# Reading a minibinder interface on the ribonuclease P protein

The target is the protein component of Porphyromonas ribonuclease P, the enzyme that trims the 5′ leader from precursor tRNA. The site combines one side of a helix, the largely hydrophobic strands beside it, and a basic loop. All structures and outcomes here come from computational prediction, and none has been measured.

Target sequence: MTSPATFGLSKSERLYLRDEINTVFGEGKAFVVYPLRVVYRLGSEHRAAYSSMLVSVAKKRFRRAVKRNRVKRLVREAYRLNKHLLNDVLQERQIYATIAFMVVSDELPDFRTVERAMQKSLIRIAGNVPSSALKNE

Starting binder, a helical design of 64 residues: MSKEEKMEKRIKELQRKIYLDFFENGEASEELKEAFEKLKEEAEELGDPENIQAIKEFEKVIKQ

Predicted complex (target, then binder):
Amino acid sequence: MTSPATFGLSKSERLYLRDEINTVFGEGKAFVVYPLRVVYRLGSEHRAAYSSMLVSVAKKRFRRAVKRNRVKRLVREAYRLNKHLLNDVLQERQIYATIAFMVVSDELPDFRTVERAMQKSLIRIAGNVPSSALKNE
Amino acid sequence: MSKEEKMEKRIKELQRKIYLDFFENGEASEELKEAFEKLKEEAEELGDPENIQAIKEFEKVIKQ
């Protein structure tokens, strides 16, 4: 069973290996769509999921763990509901994405705010996916 | 290795360190912020358009 009790995301959709995180930060591109700072890397090396992500909420932003966990859930849920905006292009072009989301707000965002930022972020990443060997007719 | 290629590598390594600080701590340390300002000055003195543009893009992410 590949993702038994993980709430909201399968194991293949979670970025958790230290070396992979370092690669995203060393080779990735970055942008901000408030309240998210996004660092992402695109590669052709095969992965189990077309996109994988993690989210960070620093204690400096929210001292209470309950608030940090709530924000993390909002980001993960927004990703789950909208990942098709990126994954469809990734699958078509056989490209894989690894993404770090970092929350830069000091106030708890509502879901609509997070979802809009997630949608814009995923669309922007999708626009940067290189072409695959598509059939030309 | 050219001066421009050495600068490019320094920018990427600094980006990695700053992004890791953002990820782990929510902010870049003062030491890394100072290193960024020095690297920006050095890139402007070198005058390589590609590295200057890279610094501008990096600065946009840092200041948000």

The binder's first helix supplies most of the starting interface. Its Arg16, Tyr19, Leu20 and Phe23 gather around target Phe25, with Tyr19 and Phe23 also reaching the strands, while its Phe22 rests on target Arg37. In the following loop, binder Glu27 forms a salt bridge with target Lys60. Near the C terminus, binder Val61 meets target Ala30 and Arg37, and binder Gln64 meets target Val32. This design is the current lead until a variant scores above it.

## Variant 1: Tyr19Val, Phe22Thr, Glu24Thr

With Tyr19Val, Phe22Thr and Glu24Thr, the modelled interaction gets much weaker. The binder gives up one ring lying on target Phe25, Ala30 and Val39 and another on Arg37, whereas its Glu24 had no stable partner. No reliable pose emerges. Lost aromatic surface is a plausible cause, as is placing three β-branched residues in a helix.

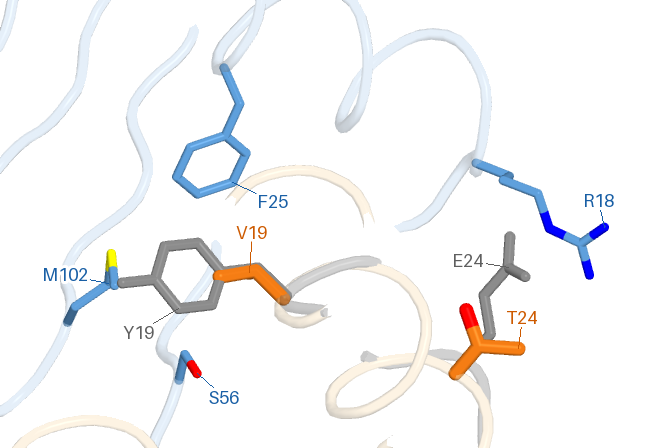
Tyr19Val and Glu24Thr, old side chains gray and new orange, with the old binder overlaid on the new pose and target Arg18, Phe25, Ser56 and Met102 in blue. Dashes in these pictures mark polar contacts in a single prediction; a bond that most other predictions lack is treated as absent in the text.

## Variant 2: Lys12Tyr, Glu24Arg, Asn25Gln

Together, Lys12Tyr, Glu24Arg and Asn25Gln are expected to hurt. All three are peripheral in the lead: binder Lys12 grazes target Gly26, binder Asn25 grazes target Ala58 and Lys60, and Glu24 is free. The variant's placement is uncertain, and these light contacts do not explain the loss.

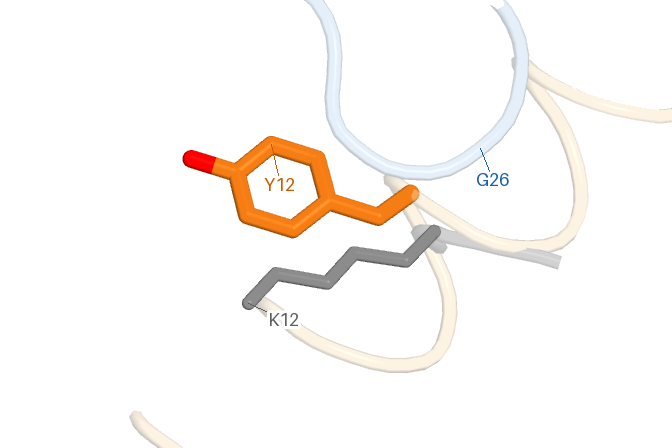
Lys12Tyr beside target Gly26.

## Variant 3: Lys12Leu, Glu24Gly, Ile62Lys

The combination of Lys12Leu, Glu24Gly and Ile62Lys scores far below the current lead. No dependable pose is available to inspect. Glycine may loosen the first helix, and a lysine at binder position 62, where isoleucine brushed target Arg37, could bring like charges together.

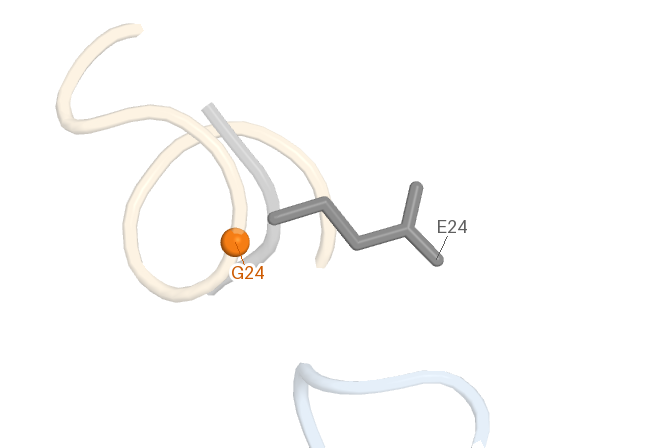
Glu24Gly, with the old binder overlaid on the new pose and no target residue near enough to draw.

## Variant 4: Tyr19Arg, Leu20Val, Val61Asn

Introducing Tyr19Arg, Leu20Val and Val61Asn weakens the modelled interaction sharply. Binder Tyr19 and Leu20 covered target Phe25, and binder Val61 lay against target Ala30 and Arg37. The new contacts cannot be assigned, but charged, shorter or polar side chains probably suit this largely nonpolar patch poorly.

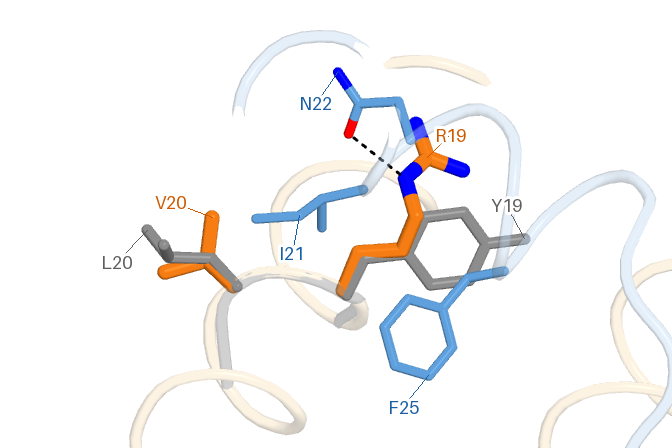
Tyr19Arg and Leu20Val near target Ile21, Asn22 and Phe25, with the old binder overlaid on the new pose.

## Variant 5: Glu34Lys, Gln64Asn

Glu34Lys with Gln64Asn leaves the modelled interaction about the same. Binder position 34, on the second helix, has no lasting contact with either charge. Asn64 stays on target Val32 and adds a hydrogen bond from its backbone to target Arg37, with no evident net benefit. Neither replacement is kept.

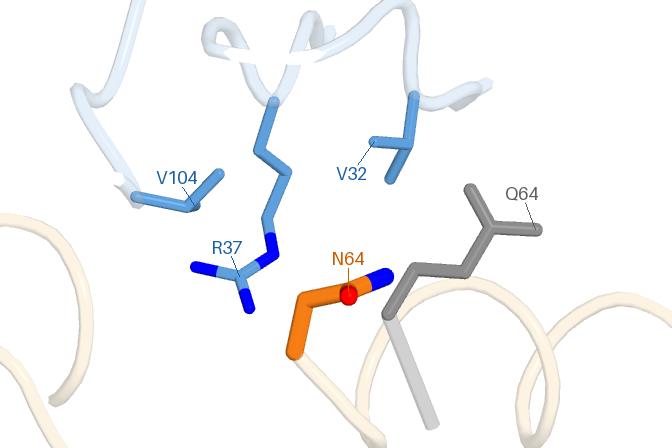
Gln64Asn among target Val32, Arg37 and Val104.

## Variant 6: Tyr19Phe, Ile52Leu

With Tyr19Phe and Ile52Leu, the modelled interaction gets stronger, and both enter the current lead. Phe19 covers target Phe25, Ala30 and Val39 just as tyrosine did, and binder Gln15 gains a hydrogen bond to the backbone of target Gly28.

A hydroxyl is costly to bury without a partner, so this nonpolar patch may prefer the plain ring. Binder position 52 has no steady target contact before or after, but it could act through the fold, so the credit cannot be divided.

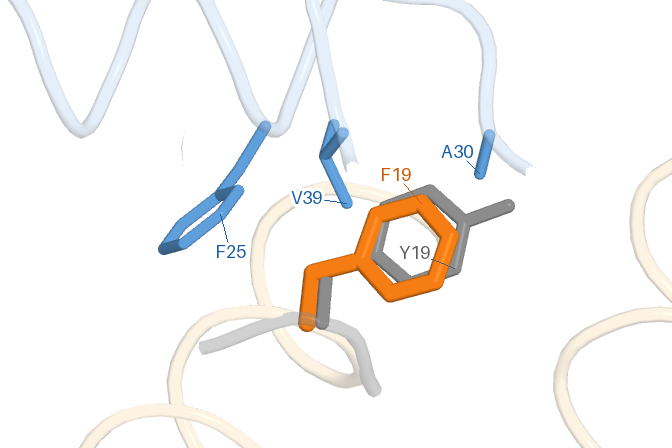
Tyr19Phe against target Phe25, Ala30 and Val39.

## Variant 7: Phe23Leu, Val61Asp

The pair Phe23Leu and Val61Asp scores below the current lead. Binder Phe23 spans target Phe25, Leu54, Val55, Ser56, Ala100 and Met102. Leucine keeps the backbone hydrogen bond to Ser56 but reaches only that residue and Phe25, suggesting it underfills the site. Binder Asp61 trades packing against target Arg37 for a backbone hydrogen bond, and binder Arg16 slips off target Gly26.

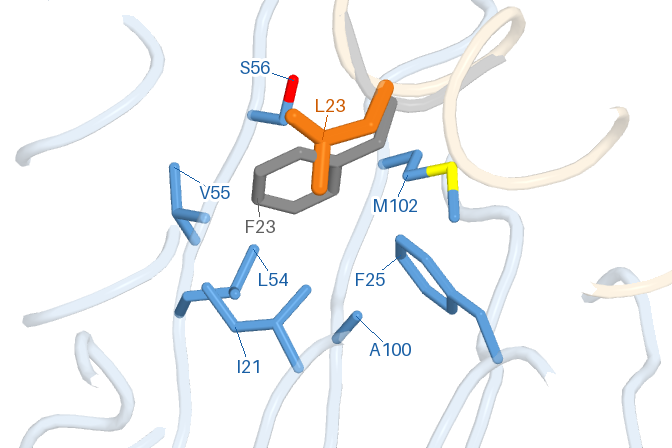
Phe23Leu amid target Phe25, Leu54, Val55, Ser56, Ala100 and Met102.

## Variant 8: Arg16His, Asn25Ile

Arg16His combined with Asn25Ile is expected to hurt. Histidine still lies on target Asn22, Phe25 and Gly26 but lacks the main-chain hydrogen bond that Arg16 made with Phe25. Binder Gln15 also loses its bonds to the backbone of target Phe25 and Gly28. Binder Ile25 remains marginal. The losses apparently outweigh a bond gained between binder Gly26 and target Arg61.

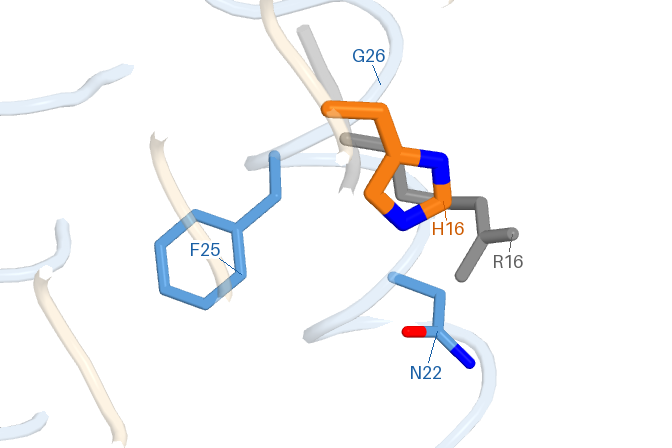
Arg16His beside target Asn22, Phe25 and Gly26.

## Variant 9: Gln15Lys, Phe19Leu, Glu27Asp

After Gln15Lys, Phe19Leu and Glu27Asp, the modelled interaction gets weaker. Leu19 retains target Phe25 and Val39 but no longer reaches Ala30. Lys15 only skims target Phe25 and Gly28, where glutamine made hydrogen bonds. Since Asp27 preserves the salt bridge to target Lys60, the other two replacements are the likelier causes.

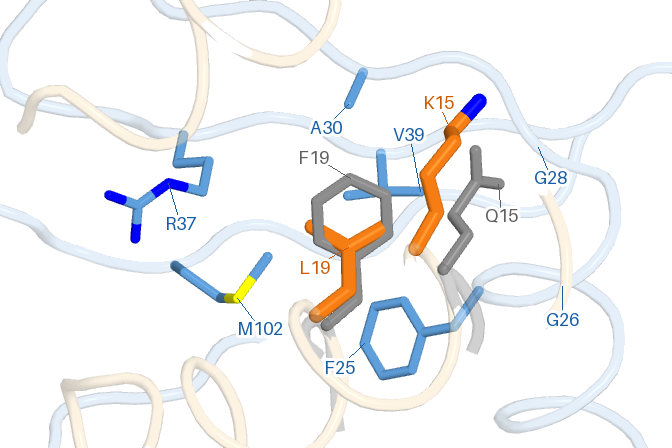
Phe19Leu and Gln15Lys with target Phe25, Gly28, Ala30 and Val39.

## Variant 10: Gln15Lys, Arg16Met, Glu45Lys

Gln15Lys, Arg16Met and Glu45Lys together are expected to help, and all three are carried forward. This time, with Phe19 in place, Lys15 rests on target Gly26 and hydrogen-bonds to the backbone there and at Gly28. Carbonyls exposed at the end of a helix are natural partners for a lysine.

Binder Met16 offers a flexible, nonpolar chain to target Asn22 and Phe25, though it lacks arginine's contact with target Gly26 and its main-chain bond. Binder Lys45 has no stable partner, and binder Phe22 eases away from target Arg37. The gain plausibly comes from positions 15 and 16, but neither is isolated.

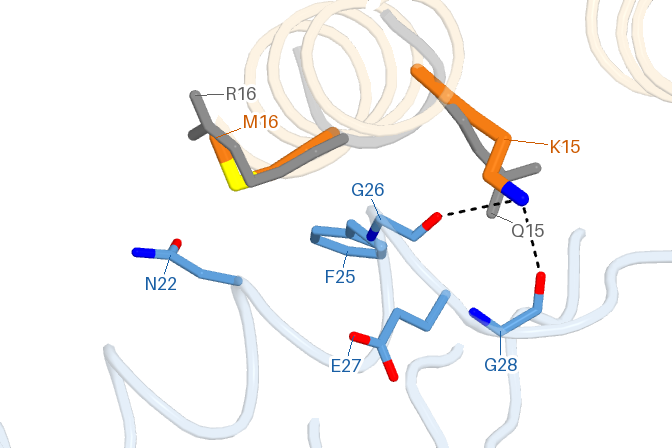
Gln15Lys and Arg16Met along target Asn22, Phe25, Gly26, Glu27 and Gly28.

## Variant 11: Phe22Tyr, Gly26Ser

The design carrying Phe22Tyr and Gly26Ser scores far below the current lead. Ser26 settles on target Ala58 and bonds to the backbone of Lys59, while Tyr22 loses even the faint contacts of phenylalanine.

Elsewhere, binder Phe19 shifts from target Ala30 to Met102, and binder Phe23 loses target Val55 and its hydrogen bond to Ser56. The new loop contact may come at the price of displacing the aromatic core.

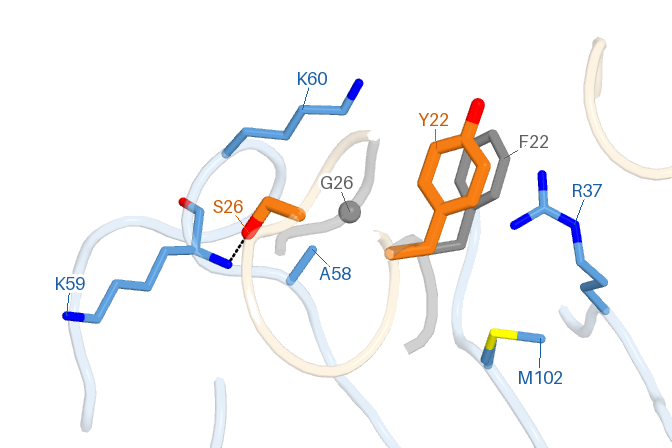
Gly26Ser and Phe22Tyr with target Arg37, Ala58, Lys59, Lys60 and Met102.

## Variant 12: Phe19Arg, Phe23Leu, Gly26Ile

Phe19Arg, Phe23Leu and Gly26Ile are expected to hurt badly. Both rings that bridged target Phe25 and the strands are gone, and the binder finds no convincing placement. This agrees with variants 4 and 7, although a bulky residue in place of the loop glycine may add strain of its own.

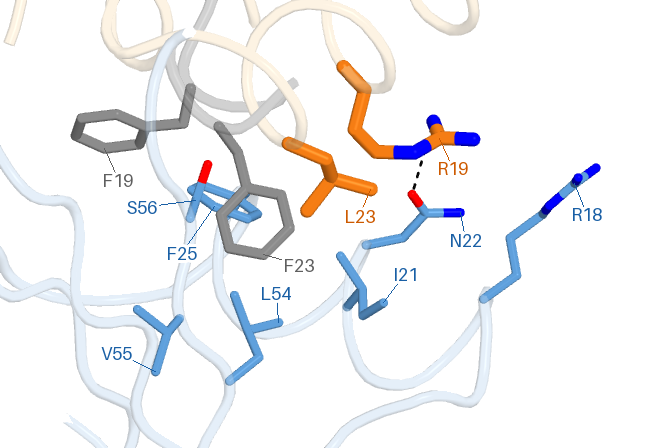
Phe23Leu and Phe19Arg with target Ile21, Phe25, Leu54, Val55 and Ser56.

## Variant 13: Glu24Leu, Ile62Val

With Glu24Leu and Ile62Val, the design scores below the current lead. The contacts offer no explanation: binder position 24 still has no steady partner, and position 62 still only grazes target Arg37.

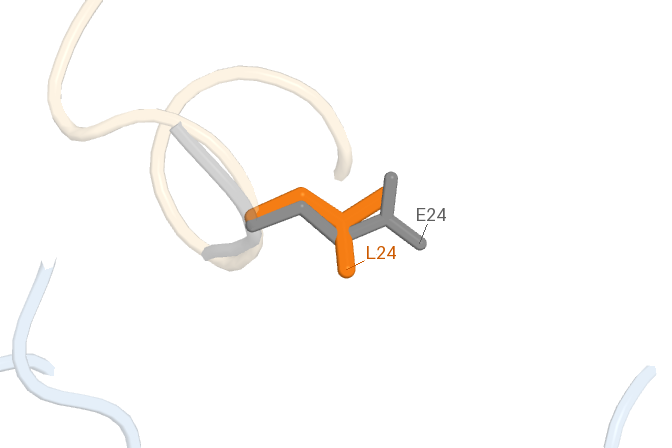
Glu24Leu, with no target residue close enough to draw.

## Variant 14: Lys15Arg, Phe19Ile

Lys15Arg and Phe19Ile make the modelled interaction much weaker. In the lead, Lys15 bonds to the backbone of target Gly26 and Gly28, and Phe19 covers target Phe25, Ala30 and Val39. The new pose is too uncertain to read. Every variant lacking a ring at position 19 has fared poorly, which points to isoleucine without clearing arginine.

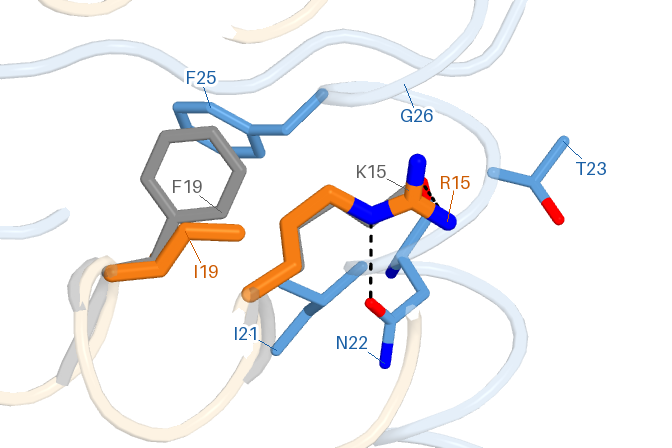
Phe19Ile and Lys15Arg near target Asn22, Phe25 and Gly26, with the old binder overlaid on the new pose.

## Variant 15: Lys12Ala, Lys15Ser, Met16Ile

The set Lys12Ala, Lys15Ser and Met16Ile scores far below the current lead. The original residues line the target helix, the lysines at Gly26 and methionine at Asn22 and Phe25. No trustworthy pose remains, perhaps because the shorter side chains cannot reach those partners.

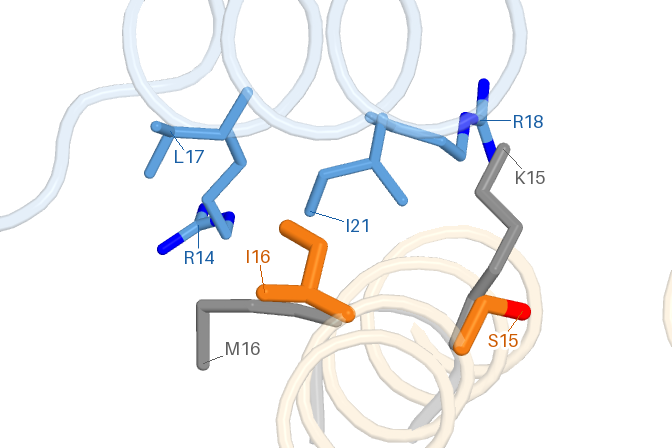
Met16Ile and Lys15Ser near target Arg14, Leu17, Arg18 and Ile21, with the old binder overlaid on the new pose.

## Variant 16: Phe22Leu, Gln64Asn

Phe22Leu and Gln64Asn make the modelled interaction stronger, and both join the current lead. Leu22, like its predecessor, only brushes target Arg37 and Met102, but binder Phe19 now reaches Met102. Asn64 moves from target Val32 to Val104, and its backbone hydrogen-bonds to target Arg37 and Arg61.

Gln64Asn brought no net gain in variant 5, so context seems to matter. The smaller residue at position 22 may let both the helix and the tail settle more closely.

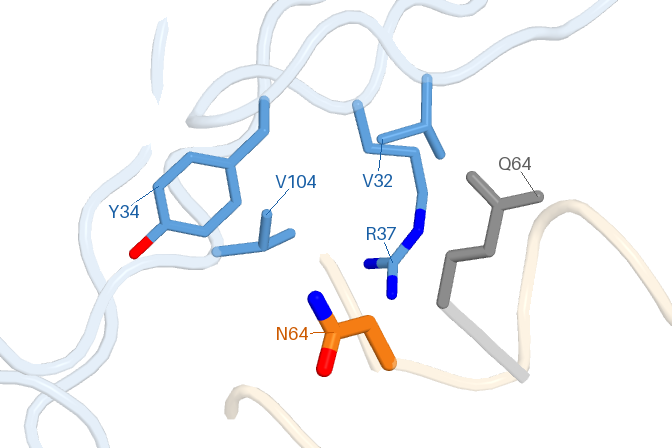
Gln64Asn among target Val32, Tyr34, Arg37 and Val104.

## Variant 17: Asn25Lys, Asn64Leu

Asn25Lys with Asn64Leu scores about level with the current lead, which stays unchanged. Lys25 remains at the fringe of target Ala58 and Lys60. Leu64 keeps target Val104 and the backbone bond to Arg61, loses the bond to Arg37 and picks up Val32. Nonpolar contact may roughly compensate for the missing bond.

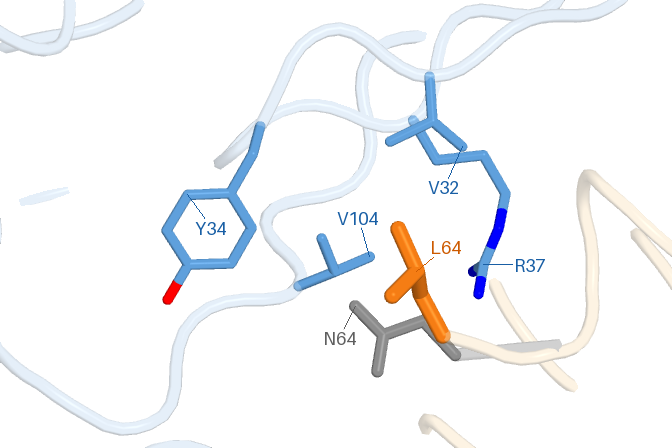
Asn64Leu among target Val32, Tyr34, Arg37 and Val104.

## Variant 18: Lys12Glu, Asn25Arg, Asn64Arg

Together, Lys12Glu, Asn25Arg and Asn64Arg are expected to hurt greatly. Binder Lys12 lay against target Gly26 and Glu27, and glutamate now puts a negative charge beside that acid. Binder Arg25 still only skims target Ala58 and Lys60, while Arg64 keeps target Arg61 and Val104 but loses the bond to Arg37. Each replacement faces a like charge, making repulsion a reasonable reading.

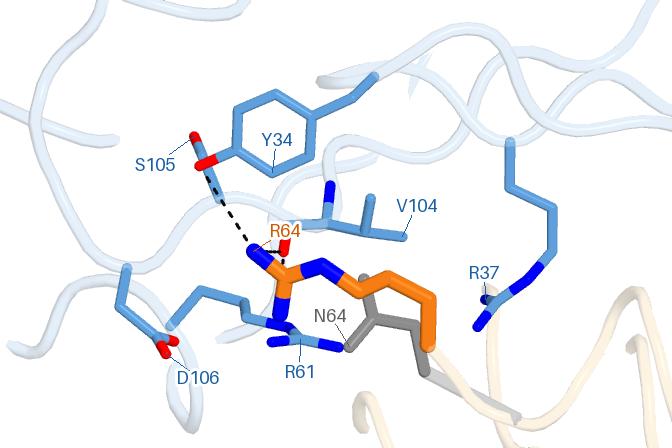
Asn64Arg with target Tyr34, Arg37, Arg61, Val104 and Asp106.

## The final design

The best design is variant 16, whose predicted interface is confident and which scores far above the start. It carries Gln15Lys, Arg16Met, Tyr19Phe, Phe22Leu, Glu45Lys, Ile52Leu and Gln64Asn.

Final sequence: MSKEEKMEKRIKELKMKIFLDLFENGEASEELKEAFEKLKEEAEKLGDPENLQAIKEFEKVIKN

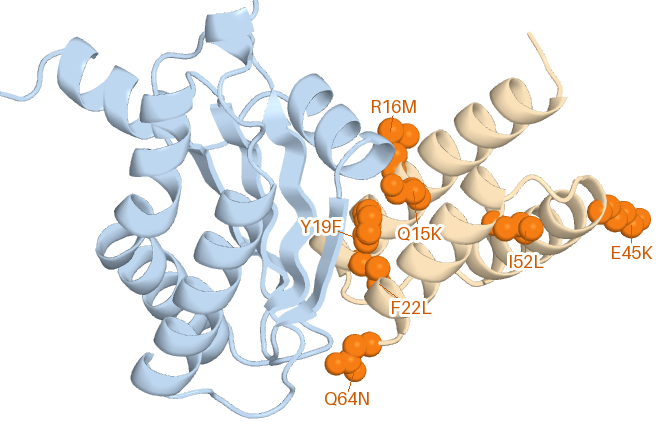
The whole final complex, target pale blue and binder pale orange, with side chains that differ from the start as orange spheres.

## What this target wants

The predictions favor a nonpolar helical face around target Phe25, built from binder Met16, Phe19, Leu20 and Phe23. The two phenylalanines appear central, extending onto target Ala30, Val39, Leu54 and Met102, with the backbone of Phe23 bonded to target Ser56.

Around this core, they favor binder Lys12 near target Glu27, binder Lys15 at the end of the target helix, and an acid at binder position 27 facing target Lys60. Binder Val61 and the backbone at position 64 engage the target's arginines. Asparagine or leucine can serve at 64, and position 22 needs no ring.

The predictions disfavor removing either central ring, shortening binder positions 12, 15 and 16 together, and setting like charges face to face. Variants replacing binder Glu24 or Gly26 also consistently score lower. Because every variant combines replacements, these preferences remain inferences, best supported for an aromatic ring at position 19.